# A nanobody against DksA, substitution by substitution

The target is the RNA polymerase-binding transcription factor DksA from Pseudomonadota.

Target sequence: MSPLQLEYFRQQLLQWREDLVEESKQTIENLKDEVRDVGDEAERATRETENSLELRTRDRYRKLISKIDSTLKRVDSGDYGYCVDTGEEIGLDRLSARLTAERTLDAQERWEHLQKQMGD

Starting nanobody, numbered sequentially along the chain: QVQLVESGGGLVQAGGSLRLSCAASGFTVRVYPMYWYRQAPGKEREWVAAIFPGEGATEYADSVKGRFTISRDNAKNTVYLQMNSLKPEDTAVYYCYVEMDPDYWGQGTQVTVSA

The two are predicted to dock like this:
Amino acid sequence: MSPLQLEYFRQQLLQWREDLVEESKQTIENLKDEVRDVGDEAERATRETENSLELRTRDRYRKLISKIDSTLKRVDSGDYGYCVDTGEEIGLDRLSARLTAERTLDAQERWEHLQKQMGD
Amino acid sequence: QVQLVESGGGLVQAGGSLRLSCAASGFTVRVYPMYWYRQAPGKEREWVAAIFPGEGATEYADSVKGRFTISRDNAKNTVYLQMNSLKPEDTAVYYCYVEMDPDYWGQGTQVTVSA
Repeated sequence: MSPLQLEYFRQQLLQWREDLVEESKQTIENLKDEVRDVGDEAERATRETENSLELRTRDRYRKLISKIDSTLKRVDSGDYGYCVDTGEEIGLDRLSARLTAERTLDAQERWEHLQKQMGD
Repeated sequence: QVQLVESGGGLVQAGGSLRLSCAASGFTVRVYPMYWYRQAPGKEREWVAAIFPGEGATEYADSVKGRFTISRDNAKNTVYLQMNSLKPEDTAVYYCYVEMDPDYWGQGTQVTVSA
């Protein structure tokens, strides 16, 4: 990858991370506000629903932000754009098709196939 | 819950146009990378187009560049693929895809381009 290409993907990852952080704050606050407007008869079911939705929402954002941060570390270390299994270049098409890609498409499919066999 | 529903596929003559839609629920299309992929019978799934968060930078596979346009409507929470100058080689099931953890795919919509 050229330095310009690497900087392009760094900026897409940074912009994505920043947008996710801001969206997570807004989404979680909106969930709390919606529950507060619900009447008494729905209060217990709504409270259980709010807790479950909030926890899953926080967990989803945290996991994805962590994945983006891990990818940014690979950008900084010079490992971004190289397959973790084979060391081959991943390719610009694959990186444009998945910003957090760690493997070539073939290597990713092979890795997922092996995980299914071991998980079964 | 995250869901992606494609529509707009069909049969079209070569040189024609179609617009595919991907209606999203359970997340906001504005803040996630969104993609179109396609898979022809007996072939591997291949990437077609991407639209990134924020200002909406777009990327295209070489085979469709200049003919296809990805876009999104944040108010409708929907991503589009405008396909112009269609060729028989564009015949495939087209999938909407969102990059998150875990990733989500739509069920696909068939596009068939006749000579």

All structures and outcomes here are computational predictions, untested by experiment.

## The CDR loops and target residues W16 and S96 to L99

The first candidate is D103E in CDR3, where D103 forms a salt bridge with target R98. It ranks worse than the starting design, which remains the reference, meaning the best design so far. E103 keeps the bridge but comes close to target E112, so repulsion between the acids may be the cost.

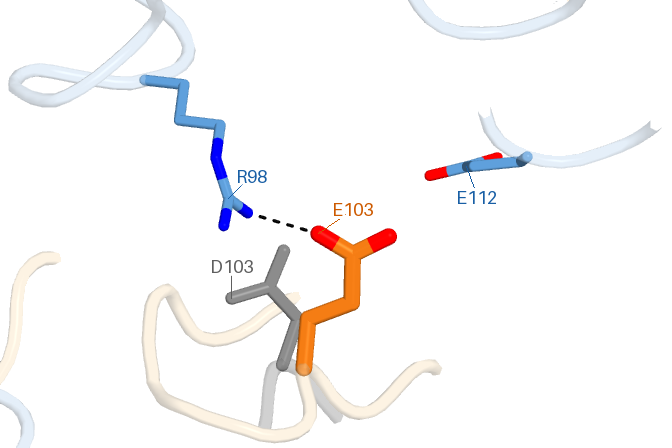
D103E beside target R98 and E112, with the old side chain gray, the new one orange and target residues blue. Here and below, any dashes link polar atoms that lie close in one sampled model; the text goes by what most predictions agree on, which may be fewer bonds.

Y35F+A50I+F52W changes CDR1 and CDR2 together. Y35 rests on target A97, A50 grazes target S96, and F52 lies against target Y8, Q12, S96 and L99. The predicted effect is strongly negative. No reliable binding arrangement emerges. Added bulk or the missing hydroxyl could be responsible, but the substitutions cannot be judged separately.

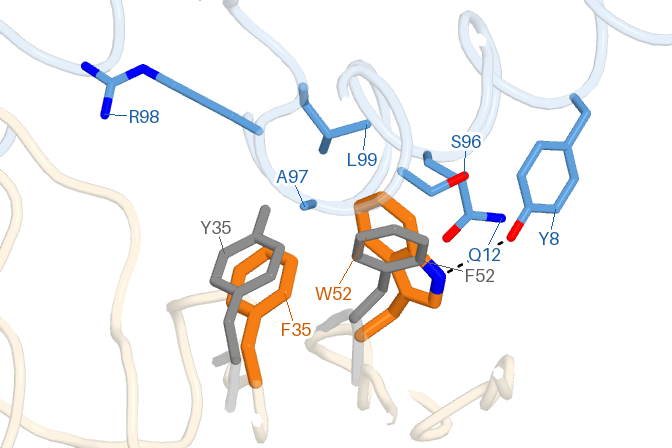
F52W and Y35F with target Y8, Q12 and S96 to L99.

G26R replaces a CDR1 glycine that only brushes target R60. It is expected to help, and this candidate becomes the reference. R26 makes no lasting contact with DksA, so the contacts do not explain the gain.

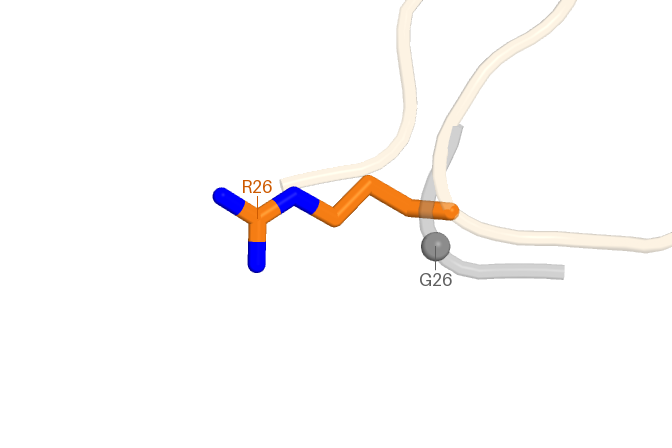
G26R, with no target residue near enough to draw.

F52Y adds a hydroxyl to the ring that sits against target Y8, Q12, S96 and L99. The candidate is superior by the score, and Y52 joins R26 in the reference. Tyrosine stays against target Y8, Q12 and L99 and hydrogen-bonds to the backbone of S96, plausibly adding a polar anchor while preserving the aromatic fit.

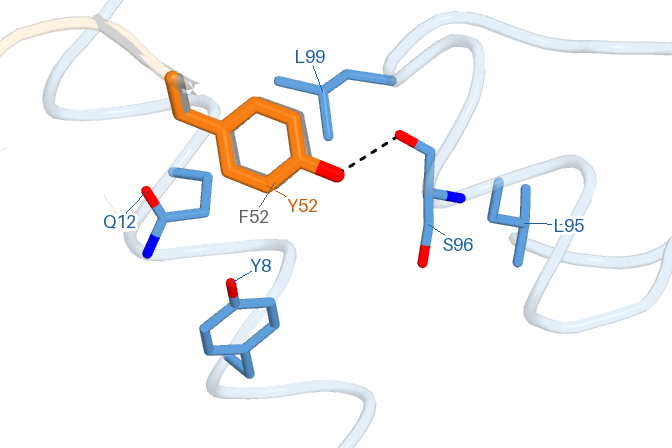
F52Y among target Y8, Q12, L95, S96 and L99.

P33A removes a CDR1 proline that touches target W16 and L99. It is predicted to diminish binding and is dropped. A33 reaches only W16. Nearby, binder R30 switches its salt bridge from target D19 to E23, and binder Y32 trades target L20 for Y61. Proline probably supplies both nonpolar surface and a constraint on loop shape.

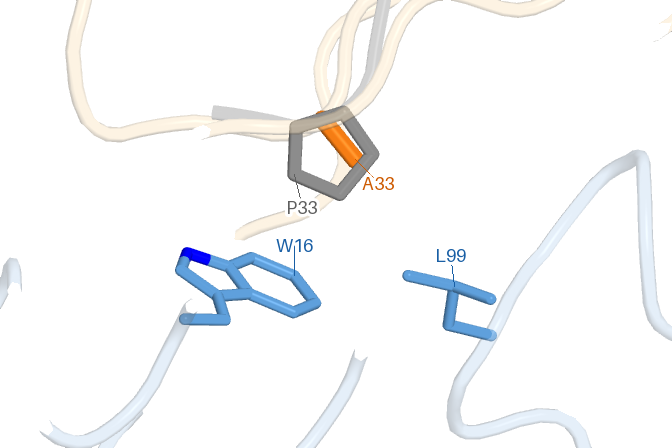
P33A next to target W16 and L99.

## CDR3, the aromatic contacts and the target helices

Y97R+D101L+D103E reworks CDR3. Y97 hydrogen-bonds to target R98, D103 forms a salt bridge with that same arginine, and D101 skims target K63, L64 and K67. This candidate ranks better, and all three substitutions enter the reference.

L101 now settles against target K63, L64 and K67, and E103 retains the bridge. R97 hydrogen-bonds to the backbone of target A97, though close to the positive R98, while binder Y35 loses its contacts with target R98 and L99. Leucine may suit a patch made of another leucine and the hydrocarbon stems of lysines. Still, no substitution can take sole credit, and D103E alone ranks worse in the starting design.

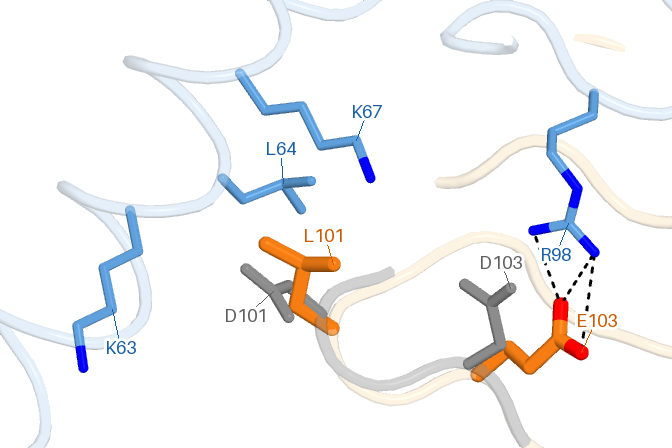
D101L and D103E with target K63, L64, K67 and R98.

Next comes Y32M+Y52A+E103D. Y32 contacts target L20 and L64 and hydrogen-bonds to E23. Y52 occupies its site by target Y8 and S96, and E103 pairs with target R98. The combination is expected to hurt badly and is set aside.

The nanobody shifts: M32 touches target Y61 and L64, A52 touches target A97, and D103 has no stable partner. Binder R26 and T28 gain contacts, but binder Y35 and Y37 let go of target A97. Losing both aromatic rings may loosen the original fit, though their effect is not isolated.

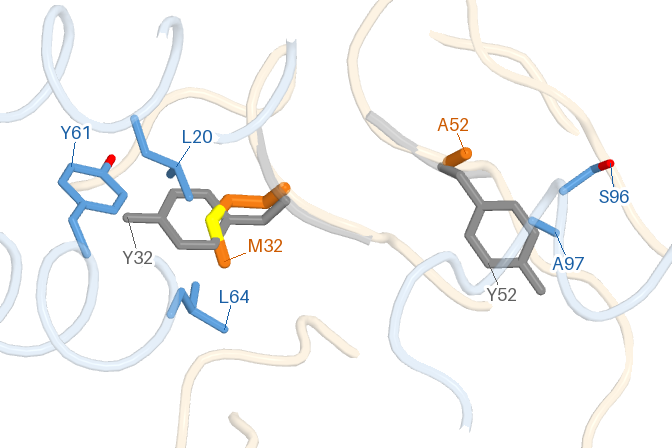
Y32M and Y52A with target L20, Y61, L64, S96 and A97, the old binder overlaid on the new pose.

Y52F removes the hydroxyl from the tyrosine bonded to the backbone of target S96. The ranking is essentially unchanged, and the reference keeps Y52. F52 preserves the packing without that bond. Binder A57 gains contact with target Y8, while binder G54 loses its bond to target D19. Given the earlier gain from F52Y, the hydroxyl's value seems to depend on the surrounding sequence.

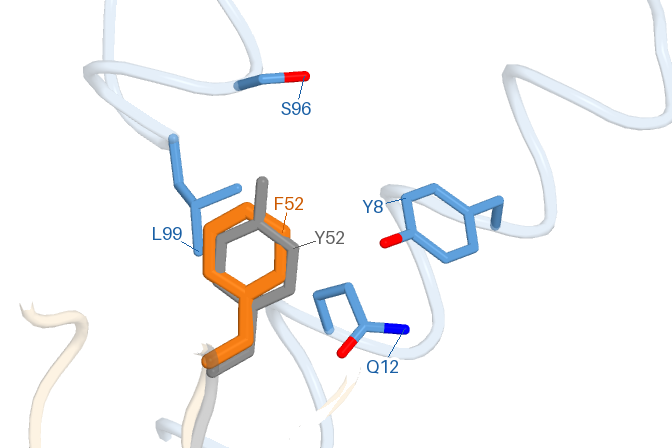
Y52F amid target Y8, Q12, S96 and L99.

T28E alters a CDR1 threonine in marginal contact with target E23. The predicted effect is neutral, and T28 stays. E28 sits near the like-charged E23, perhaps tolerated because a peripheral side chain can remain surrounded by water.

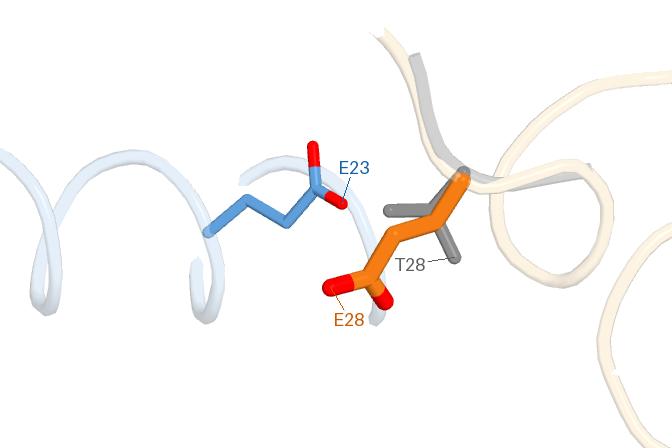
T28E near target E23.

## Around the target's R98 to T100 loop

E99G removes a CDR3 side chain that fits against target W16, R98 and L99. E99 also hydrogen-bonds to the backbone of target L99 and T100 and to the T100 side chain. The candidate is far inferior by the score and is discarded. The nanobody can no longer be placed with confidence, suggesting that this network anchors it. A carboxylate is well suited to accept bonds from a loop's backbone amides and a threonine hydroxyl.

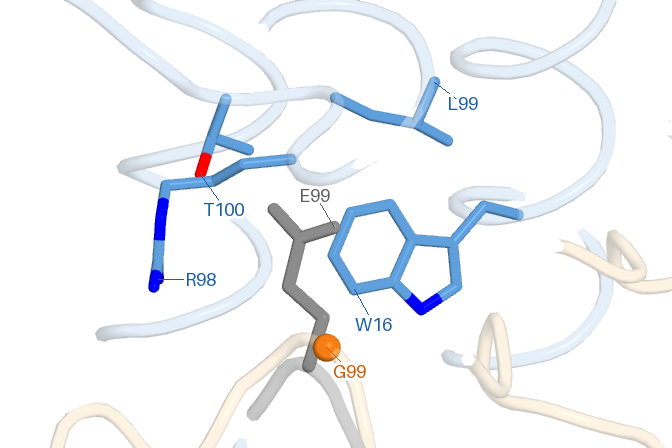
E99G laid onto the earlier design's pose, with target W16, R98, L99 and T100.

Y52R+G54K+E99V replaces that glutamate, the ring beside target Y8 and S96, and a glycine whose backbone bonds to target D19. It is predicted to diminish binding sharply, leaving the reference as it is. Again the complex has no dependable geometry. Valine cannot reproduce glutamate's side-chain hydrogen bonds, though the new positive charges in CDR2 may also contribute.

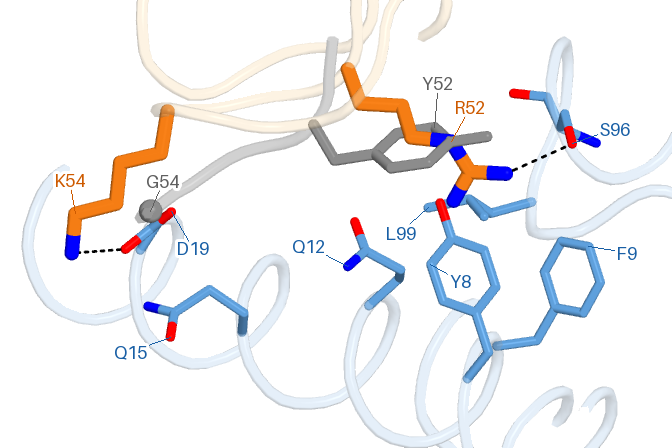
Y52R and G54K with target Y8, F9, Q12, Q15, D19, S96 and L99.

R97Y+L101I+E103D involves R97's bond to the backbone of target A97, L101's contact with target K63, L64 and K67, and E103's bridge to target R98. It ranks worse and is not kept. I101 touches the same patch, D103 holds the bridge, and Y97 bonds to R98. Binder Y35 regains target R98 and L99, while binder Y32 loses its bond to target E23. Isoleucine's branching or the lost bonds might matter, but the contacts single out no cause.

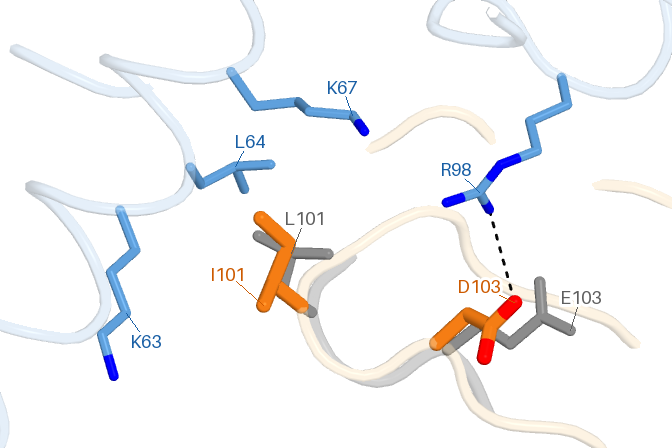
L101I and E103D alongside target K63, L64, K67 and R98.

## The surface around target A97 and W16

Y35I exchanges the tyrosine resting on target A97 for a branched aliphatic residue. The predicted effect is large and negative, so Y35 remains. I35 finds no consistent partner, and the nanobody docks differently. The shorter side chain may fail to reach the target. Since Y35F appears only in a combination that also ranks far worse, the roles of ring and hydroxyl remain unresolved.

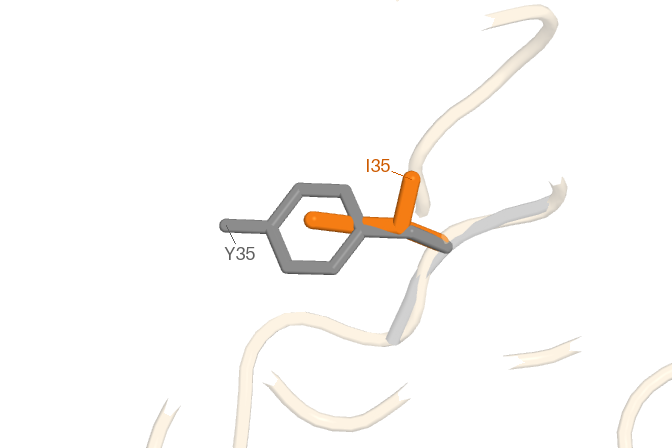
Y35I with the old binder overlaid on the new pose and no target residue near enough to draw.

P53G replaces the CDR2 proline lying against target W16. This candidate ranks far worse, and the proline is retained. The prediction settles on no trustworthy placement. Glycine likely gives up both the contact with tryptophan and the stiffness that positions neighbouring binder Y52.

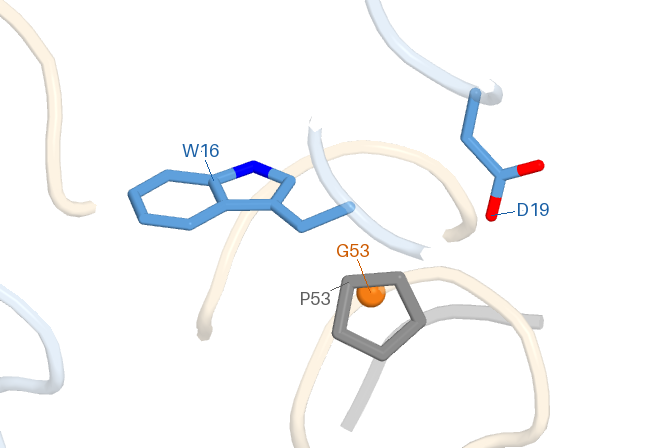
P53G with target W16 and D19.

E55K reverses the charge of a CDR2 residue that has no persistent target contact. It is expected to make little difference, and E55 stays. K55 is equally unengaged, which probably explains why either charge is tolerated.

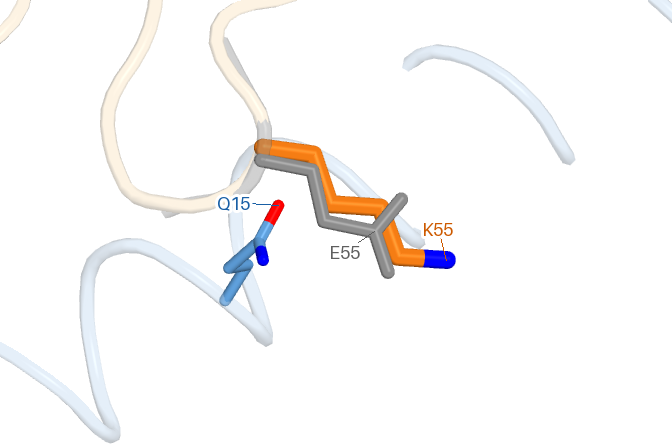
E55K near target Q15.

E99W puts a large aromatic group in place of the glutamate that meets target W16 and the R98 to T100 loop. By the score it is greatly inferior, and the reference stands. The nanobody adopts another orientation, with W99 against target T27, E54, T57 and Y61 and hydrogen-bonded to E54. Together with the glycine and valine candidates, this suggests that the original site needs glutamate's hydrogen bonding, which bulk cannot replace.

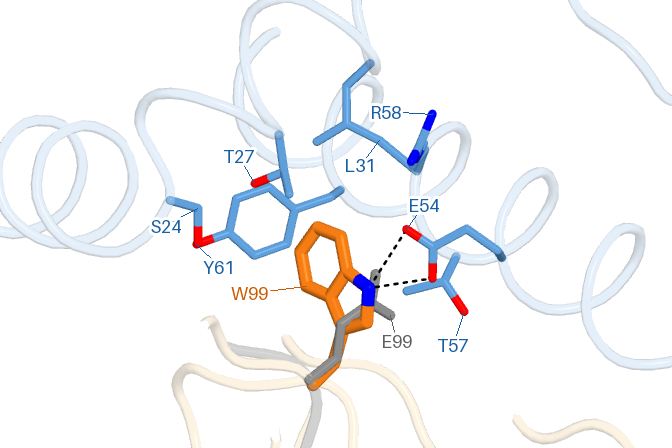
E99W with target residues including T27, E54, T57 and Y61, the old binder overlaid on the new pose.

## The whole interface

The best design overall carries G26R+F52Y+Y97R+D101L+D103E. It ranks far better than the start, and its interface is predicted with confidence.

Final sequence: QVQLVESGGGLVQAGGSLRLSCAASRFTVRVYPMYWYRQAPGKEREWVAAIYPGEGATEYADSVKGRFTISRDNAKNTVYLQMNSLKPEDTAVYYCRVEMLPEYWGQGTQVTVSA

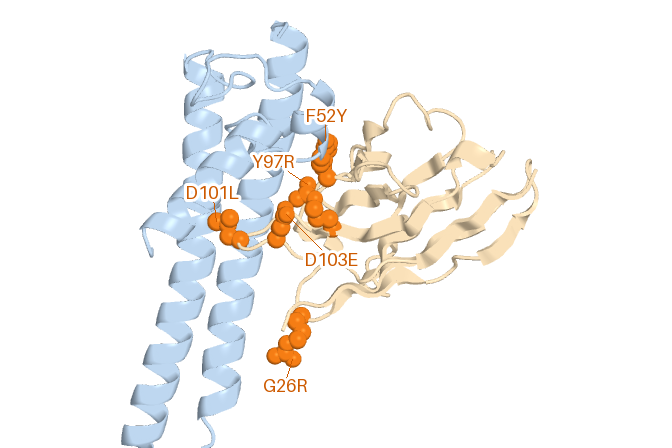
The final complex, with the target pale blue, the binder pale orange and side chains that differ from the start as orange spheres.

The predictions favor a binder with glutamate at 99 bonded to the target's L99 and T100, prolines at 33 and 53 against target W16, tyrosine at 35 on target A97, and tyrosine or phenylalanine at 52. Binder R30, V31 and Y32 cover the target helix from W16 to E23, while binder Y37, W47 and E59 add contacts around target Y8, S96 and A97, though none of these is tested alone. In CDR3, R97, L101 and E103 are favored as a set, providing a backbone hydrogen bond, nonpolar packing and a salt bridge to target R98. Arginine at 26 is favored without a clear structural reason, and positions 28 and 55 tolerate the charge changes tried.

The predictions argue against replacing E99, removing either proline, putting isoleucine at 35, or lengthening the acid at 103 on its own. They also disfavor the combinations that enlarge or remove the ring at 52.